Side-chain replacements in a nanobody against a SLAP domain-containing protein

The target is a SLAP domain-containing protein: MINGSEETTTVSTQDNTTTEILLTHNAYVYDSEANPIYQNDNKLVLKAGDTIKPLDNGKKYSIKGKLFYKVAKNQFVKVANTVSYYKLAHNSFVYNKHGKAVKKNGKRILLKKNKHISLHSDKVVKIKGKKFYQLKDGSFIKARNVKRIG

The starting nanobody, numbered sequentially like the target, is: QVQLVESGGGLVQAGGSLRLSCAASGATSSISIMTWFRQAPGKEREFVAAVIIALDYTTYLPSVKGRFTISRDNAKNTVYLQMSSLKPEDTAVYYCGGRDPARDSVRPTYDYWGQGTQVTVSS

Computed backbone of the complex, before any changes:
């Protein structure tokens, strides 16, 4: 029986698993030069409501000025046709509308790096001179810690 | 293993409201996305709204955004579609689908489907 007291949070925050991403629009599939791929004389299309699993840990490729996810060898889907959401670039505390850290059981609530989060809006809110995004639950997180991934 | 049952459909006048329910039972803990679709006669099935459960993130077909709201009650394992300002073009059979990423990726995206509930919006 192996001791499970090792610090597991570091391993969890370094997870490189592929994120399943929902398509919000019908999406053509493109090659590495942004040319549409055809199948039986029709453009290959993925339907809104389906999901993709981007390769390369969700890397966004810039091809002819547009952002794409790679979904297979030489197959790319525009980021604009996927759900737009955010993740934490750093471990982050959560704040109330007055800019004070929110606590649970006497300890500040800490959200881990790479946690997916839901913003109320993409508008930056200034609280006491600092920039925040509001989360859907009404709390706030420092804007510098937020990375858009969709 | 997982059953989805839609309810709450019916006949409503244009401008009216309905709330659809999709009750999930069975081994539901691995479901990652719950999605509402609709299909009108002679048309392809159409995405309406989804909730990504782990992110509590919702998204909508543009033509229903602002009129429809998807929500979830974890205690009841139920997803709702609150529909307001209904229009005759919203007339369709409404289906809920559930995505279980533990399933084989070669299958269609949604692993579980309800049998559908009819919504009819009279002019």
């Amino acid at each position: 029986m192996i001791n499970g007291s090792e610090e597991t949070t570091t391993v969890s925050t370094q997870d490189n698993t592929t994120t399943e991403i929902l398509l919000t629009h019908n999406a053509y599939v493109y090659d590495s030069e942004a040319n549409p791929i055809y199948q039986n004389d029709n453009k290959l299309v993925l339907k809104a409501g389906d999901t993709i699993k981007p390769l390369d840990n969700g890397k966004k490729y810039s091809i002819k000025g547009k952002l794409f996810y790679k979904v297979a060898k030489n197959q790319f889907v525009k980021v604009a046709n996927t759900v737009s959401y955010y993740k934490l670039a750093h471990n982050s505390f959560v704040y109330n509308k007055h800019g004070k850290a929110v606590k649970k059981n006497g300890k500040r609530i800490l959200l881990k790096k790479n946690k997916h989060i839901s913003l109320h809006s993409d508008k930056v809110v200034k609280i006491k001179g600092k920039k925040f995004y509001q989360l859907k639950d009404g709390s706030f997180i420092k804007a510098r810690n937020v990375k858009r991934i969709g | 293993q997982v059953q989805l049952v839609e309810s709450g459909g019916g006949l409503v006048q244009a401008g009216g409201s309905l709330r659809l329910s999709c009750a999930a039972s069975g081994a539901t803990s691995s479901i990652s996305i719950m999605t509402w679709f609709r299909q009108a006669p002679g048309k392809e099935r159409e995405f309406v709204a989804a909730v990504i459960i782990a992110l509590d993130y919702t998204t909508y077909l543009p033509s229903v955004k602002g009129r429809f709201t998807i929500s979830r009650d974890n205690a009841k394992n139920t997803v709702y579609l609150q529909m307001s300002s209904l229009k005759p073009e919203d007339t369709a059979v409404y289906y809920c689908g559930g995505r279980d990423p533990a399933r084989d990726s070669v299958r269609p995206t949604y692993d579980y489907w309800g049998q559908g509930t009819q919504v009819t919006v009279s002019s």

All structures and binding outcomes here are computed predictions, not experimental findings.

Q: In the nanobody's CDR2 loop, Tyr57 rests on target Val83 and hydrogen-bonds to the Ser84 backbone, while Thr59 touches target Thr24. Asp111 in CDR3 has no steady contact. Does Tyr57→Ala/Thr59→Pro/Asp111→Asn tend to improve or spoil binding?

A: It greatly improves predicted binding, and this mutant becomes the template, the design we build on and compare against. Pro59 lies against both Thr24 and Val83 of the target, while Ala57 and Asn111 make no lasting contact. Proline's rigid, nonpolar ring may suit this patch, but the three replacements cannot be credited separately.

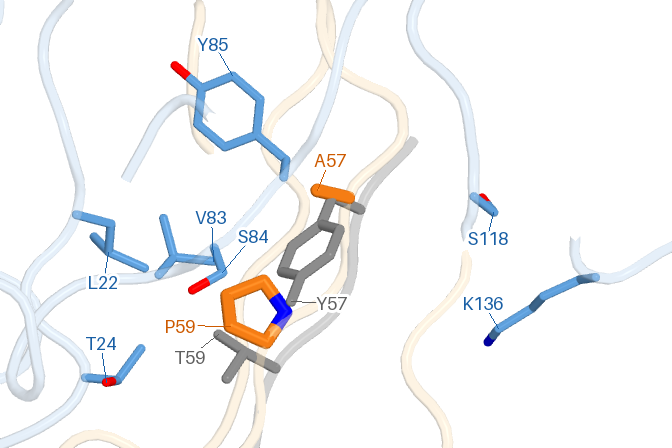
Thr59→Pro and Tyr57→Ala, with old side chains gray, new ones orange, and target residues, including Thr24, Val83 and Ser84, blue. Each close-up shows one of several predicted models, with close polar atoms joined by dashes; the description keeps to bonds found in a majority of the models.

Q: Binder Ala54 and Pro101 graze target His116 and Glu20, respectively. In CDR3, Thr109 hydrogen-bonds to target Asp50 and sits against it and Thr51. If we make Ala54→Leu/Pro101→Asn/Thr109→Ala, do we lose affinity?

A: Yes, predicted affinity falls sharply. No reliable bound arrangement emerges, so there are no new contacts to inspect. Alanine lacks the hydroxyl that could bond to target Asp50, which is one possible cause.

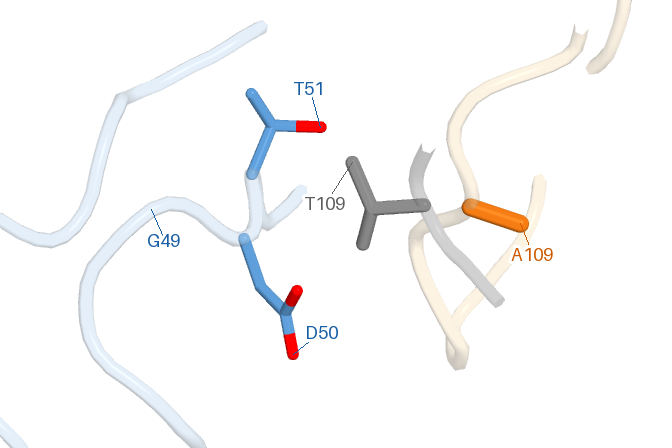
Thr109→Ala beside target Gly49, Asp50 and Thr51.

Q: The template's Pro59 touches target Thr24 and Val83, and its CDR3 Arg107 hydrogen-bonds to the backbone of target Thr51. Is Pro59→Thr/Arg107→Leu a stronger binder or a weaker one?

A: It is predicted to be much weaker. Thr59 touches the same residues as proline, whereas Leu107 has no steady partner. This suggests the lost arginine bond matters, although proline's stiffness may count too.

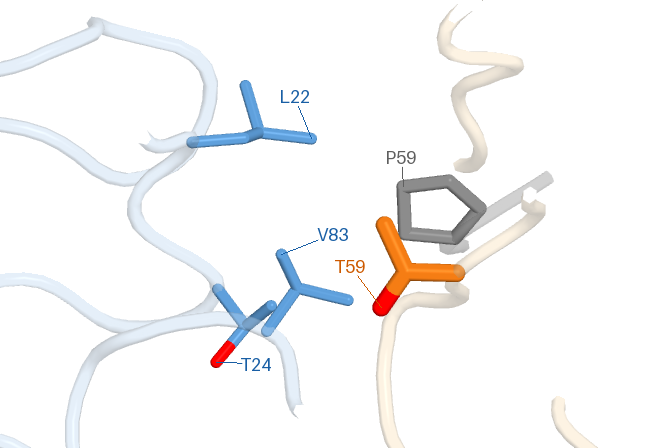
Pro59→Thr near target Leu22, Thr24 and Val83.

Q: Binder Arg107 bonds to the target's Thr51 backbone, and binder Thr109 to the neighboring Asp50. Where does the conservative pair Arg107→Lys/Thr109→Ser stand relative to the template?

A: Far behind in modelled binding. Lys107 holds no steady contact, and Ser109 still touches target Asp50 but hydrogen-bonds to Thr51 instead. Keeping a charge and a hydroxyl is apparently insufficient; arginine's reach or threonine's methyl group may set the geometry.

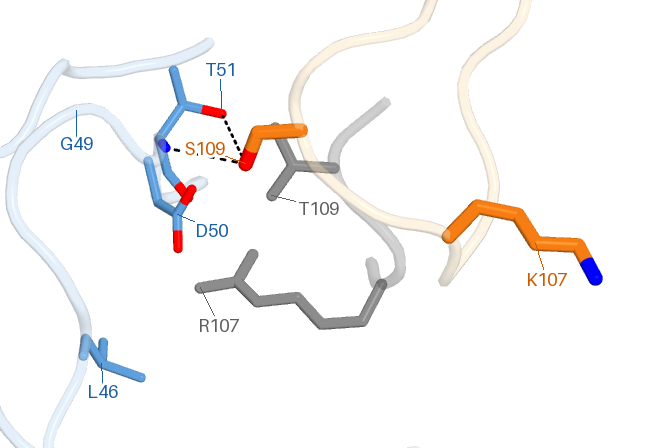
Arg107→Lys and Thr109→Ser with target Gly49, Asp50 and Thr51.

Q: Leu55 in CDR2 leans on target Tyr85 and His116, and Arg99 in CDR3 forms a salt bridge with target Glu20. Would Leu55→Pro/Arg99→Lys help or harm binding?

A: It harms predicted binding badly. Lys99 keeps the bridge, but Pro55 touches only target Tyr85. The nanobody shifts, losing its Arg107 and Thr109 hydrogen bonds and bringing its Asp104 near the similarly charged target Glu20. Proline may fit against the aromatic rings less well than leucine, or distort the loop.

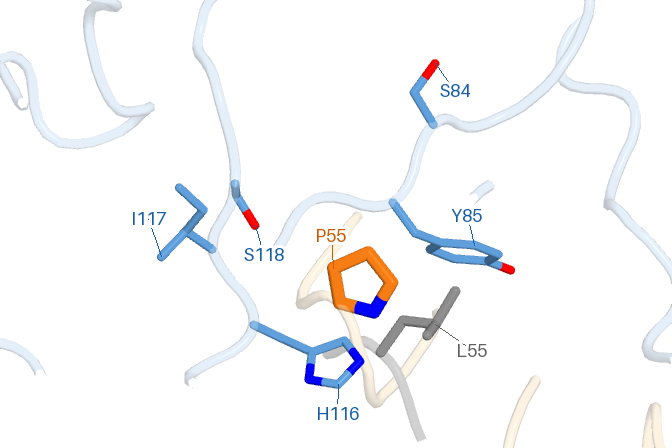
Leu55→Pro near target Tyr85 and His116.

Q: Binder Leu55, Arg99 and Arg107 engage the target's Tyr85 and His116 rings, Glu20 and Thr51, respectively. Does Leu55→Pro/Arg99→Pro/Arg107→Lys cost affinity?

A: Yes, the computed loss is large. The nanobody repositions, with Pro55 touching both rings, Pro99 meeting target Glu20 without a charge, and Lys107 disengaged. Binder Arg103 now bridges to target Glu20 and bonds to Thr51, but these substitute contacts seemingly cannot make up for the original arrangement.

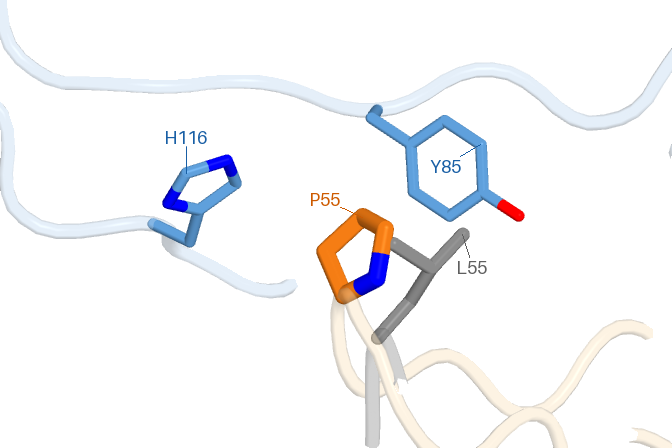
Leu55→Pro with target Tyr85 and His116, the old binder overlaid on the new pose.

Q: Binder Ala54 brushes target His116, and Pro59 covers target Thr24 and Val83. Which better describes Ala54→Lys/Pro59→Asp, stronger than the template or weaker?

A: Far weaker, by prediction. Lys54 finds no steady partner, and Asp59 keeps only target Thr24. Binder Ile52 also leaves target Leu22, and binder Arg107 loses its backbone bond. A carboxylate probably suits this largely nonpolar patch poorly, though the lysine may share the blame.

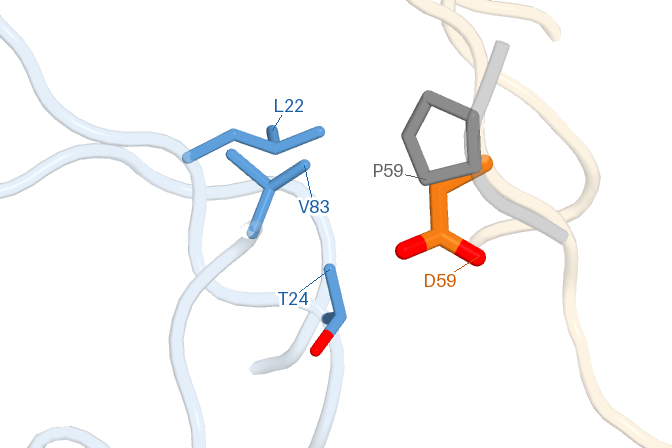
Pro59→Asp beside target Leu22, Thr24 and Val83.

Q: Tyr110 in CDR3 lies on target Gly49 and hydrogen-bonds to its backbone. Binder Pro59 meets target Thr24 and Val83, and Arg107 bonds to target Thr51. Where would you place Pro59→Arg/Arg107→Tyr/Tyr110→Thr against the template?

A: Far behind in predicted binding. The modelled complex is too uncertain for contacts to explain why, but changing three interface side chains together plausibly removes too much support.

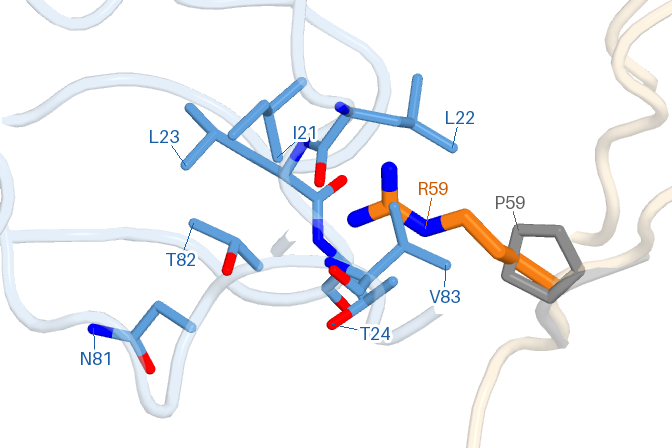
Pro59→Arg near target Leu22, Thr24 and Val83, the mutant overlaid on the earlier design's pose.

Q: In CDR2, Ala54 only skims target His116, and Thr58 has no steady partner. Does Ala54→Thr/Thr58→Asp tend to improve or spoil binding?

A: It greatly improves predicted binding, and this mutant becomes the template. Asp58 forms a salt bridge with target Lys136, and Thr54 makes a backbone hydrogen bond to target His116. The unchanged binder Asp56 now settles against target His116 and Ile117 and bonds to the Ser118 backbone. Together, the replacements appear to seat the loop more closely while matching a positive target charge.

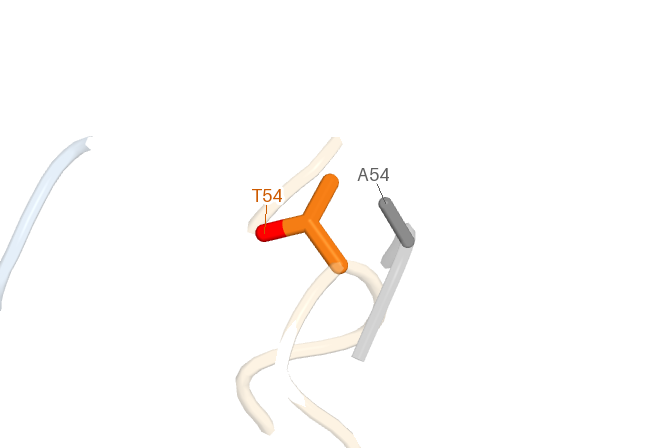
Ala54→Thr, with no target residue close enough to be drawn.

Q: Binder Asp58 pairs with target Lys136, while Pro101 lightly touches target Glu20. If we make Asp58→Gln/Pro101→Lys, do we lose affinity?

A: Yes, expected affinity drops steeply, and the nanobody cannot be placed with confidence. Neutral glutamine cannot form the salt bridge, and removing proline may loosen CDR3. Either could contribute.

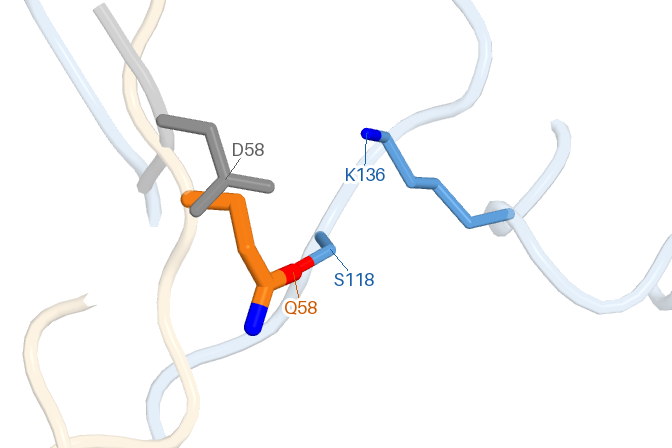
Asp58→Gln with target Ser118 and Lys136.

Q: In CDR3, Pro101 grazes target Glu20, while Thr109 and Tyr110 grip the target strand from Gly49 to Thr51. Is Pro101→His/Thr109→Asn/Tyr110→His a stronger binder or a weaker one?

A: A much weaker one, as modelled. His101 still grazes target Glu20, but Asn109 and His110 let go of the strand. The nanobody moves, parting its framework Glu44 from target Lys47 and its Phe47 from target Ala48 and Gly49. New salt bridges, from binder Lys65 and Arg99 to target Asp122 and Asp50, apparently cannot replace that grip.

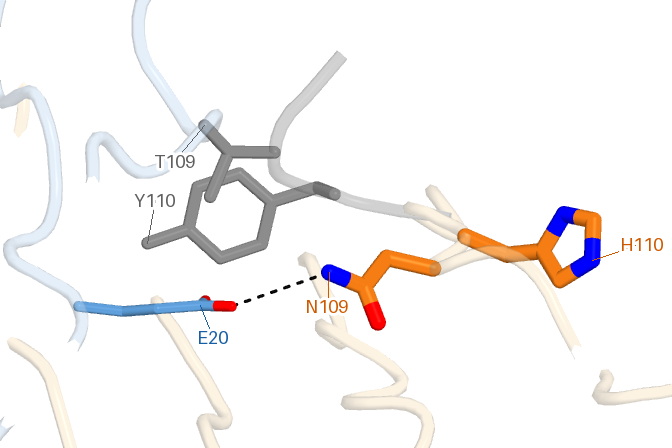
Thr109→Asn and Tyr110→His with target Glu20, the old binder overlaid on the new pose.

Q: Binder Asp58 and Arg99 form salt bridges with target Lys136 and Glu20, although Arg99 also lies near the positive target Lys53. Where does Asp58→Leu/Arg99→Gly stand relative to the template?

A: Far behind in computed binding, with no trustworthy complex to examine. Giving up both bridges likely outweighs any relief from repulsion.

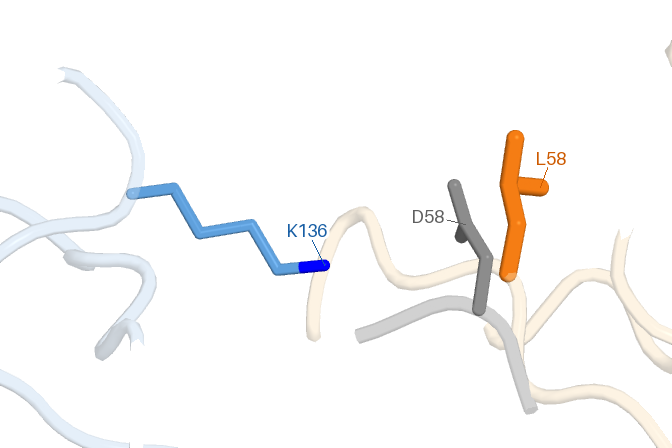
Asp58→Leu beside target Lys136.

Q: Binder Leu55 rests on target Tyr85 and His116, Ala57 skims target Val83 through Tyr85, and Arg99 pairs with target Glu20. Will Leu55→Ala/Ala57→Leu/Arg99→Ser help or harm binding?

A: It severely harms predicted binding. Ala55 and Leu57 both touch target Tyr85, but Ala55 misses target His116 and Ser99 has no steady contact. Binder Thr54 and Asp56 also lose their hydrogen bonds. The added packing, including binder Ile52 on target Tyr85, seems a poor exchange for these polar links.

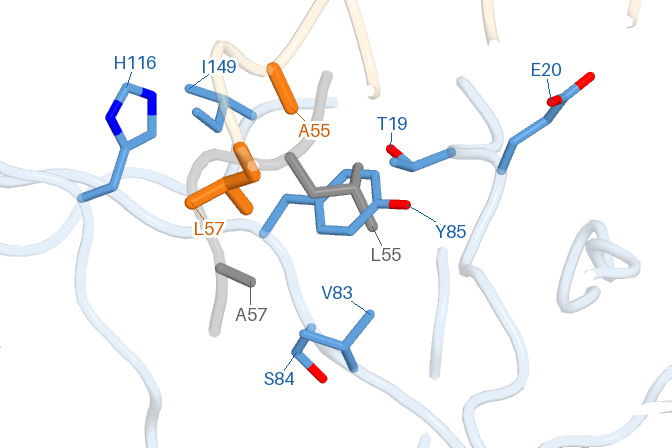
Leu55→Ala and Ala57→Leu near target Val83, Tyr85 and His116.

Q: Binder Asp56 lies along target His116, Ile117 and Ser118, bonding to the Ser118 backbone, and Pro101 brushes target Glu20. Does Asp56→Phe/Pro101→Arg cost affinity?

A: Yes, a great deal of predicted affinity. Phe56 makes only glancing contacts, Arg101 finds no steady partner, and binder Arg107 loses its bond to target Thr51. A bulky ring that cannot hydrogen-bond probably fits poorly here, though its effect is not isolated.

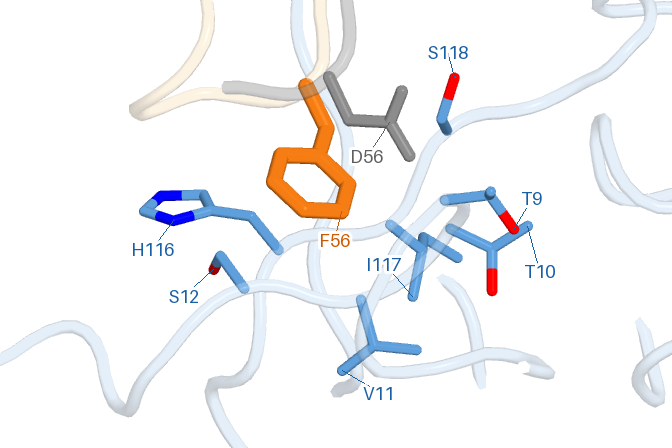
Asp56→Phe near target His116, Ile117 and Ser118.

Q: With binder Asp56 against target His116 through Ser118, and Pro59 on target Val83, is Asp56→Ser/Pro59→Trp stronger than the template or weaker?

A: Much weaker, according to the prediction. Ser56 makes a backbone hydrogen bond to target Ser118 but loses the surrounding packing, and Trp59 meets target Thr24 instead of Val83. The nanobody shifts, and its Thr54 loses the bond to target His116. Tryptophan may be too large for its site, or serine too small for its own.

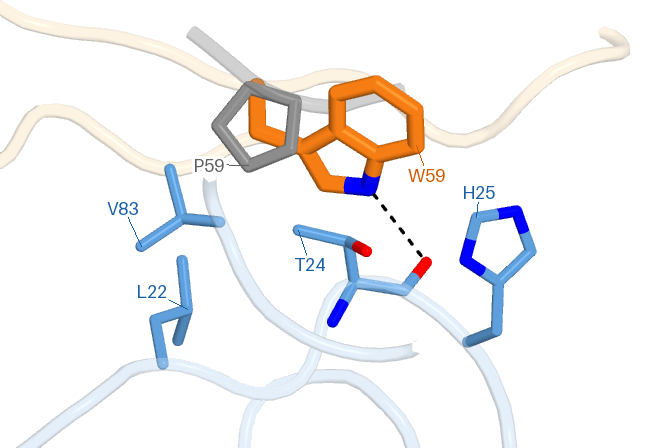
Pro59→Trp with target Leu22, Thr24, His25 and Val83.

The best design overall carries Ala54→Thr/Tyr57→Ala/Thr58→Asp/Thr59→Pro/Asp111→Asn. Its interface is modelled with confidence, and it is predicted to bind far better than the starting nanobody: QVQLVESGGGLVQAGGSLRLSCAASGATSSISIMTWFRQAPGKEREFVAAVIITLDADPYLPSVKGRFTISRDNAKNTVYLQMSSLKPEDTAVYYCGGRDPARDSVRPTYNYWGQGTQVTVSS

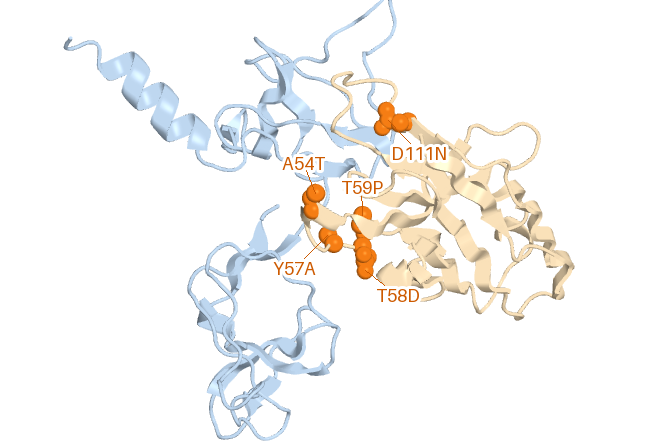
The final complex, with the target pale blue, the binder pale orange, and side chains that differ from the start as orange spheres.

In CDR2, the predictions favor nonpolar side chains on the target's hydrophobic and aromatic surfaces: Ile52 and compact Pro59 on target Val83, and Leu55 on target Tyr85 and His116. Around them, they favor a small Ala57, Thr54 and Asp56 hydrogen-bonded to target His116 and Ser118, and an acidic residue at 58 facing target Lys136.

In CDR3, they favor Arg99 opposite target Glu20, with Arg107, Thr109 and Tyr110 hydrogen-bonding along the target's Gly49 to Thr51 strand. The framework adds aromatic Phe37 and Phe47 around target Gly49, and Glu44 opposite target Lys47, though none of these is varied.

They disfavor removing the salt bridges, placing bulk or charge at binder position 59, shortening Leu55, and even conservative changes to the strand-binding residues. Since every mutant combines replacements, these preferences are firmer for groups of positions than for any single side chain.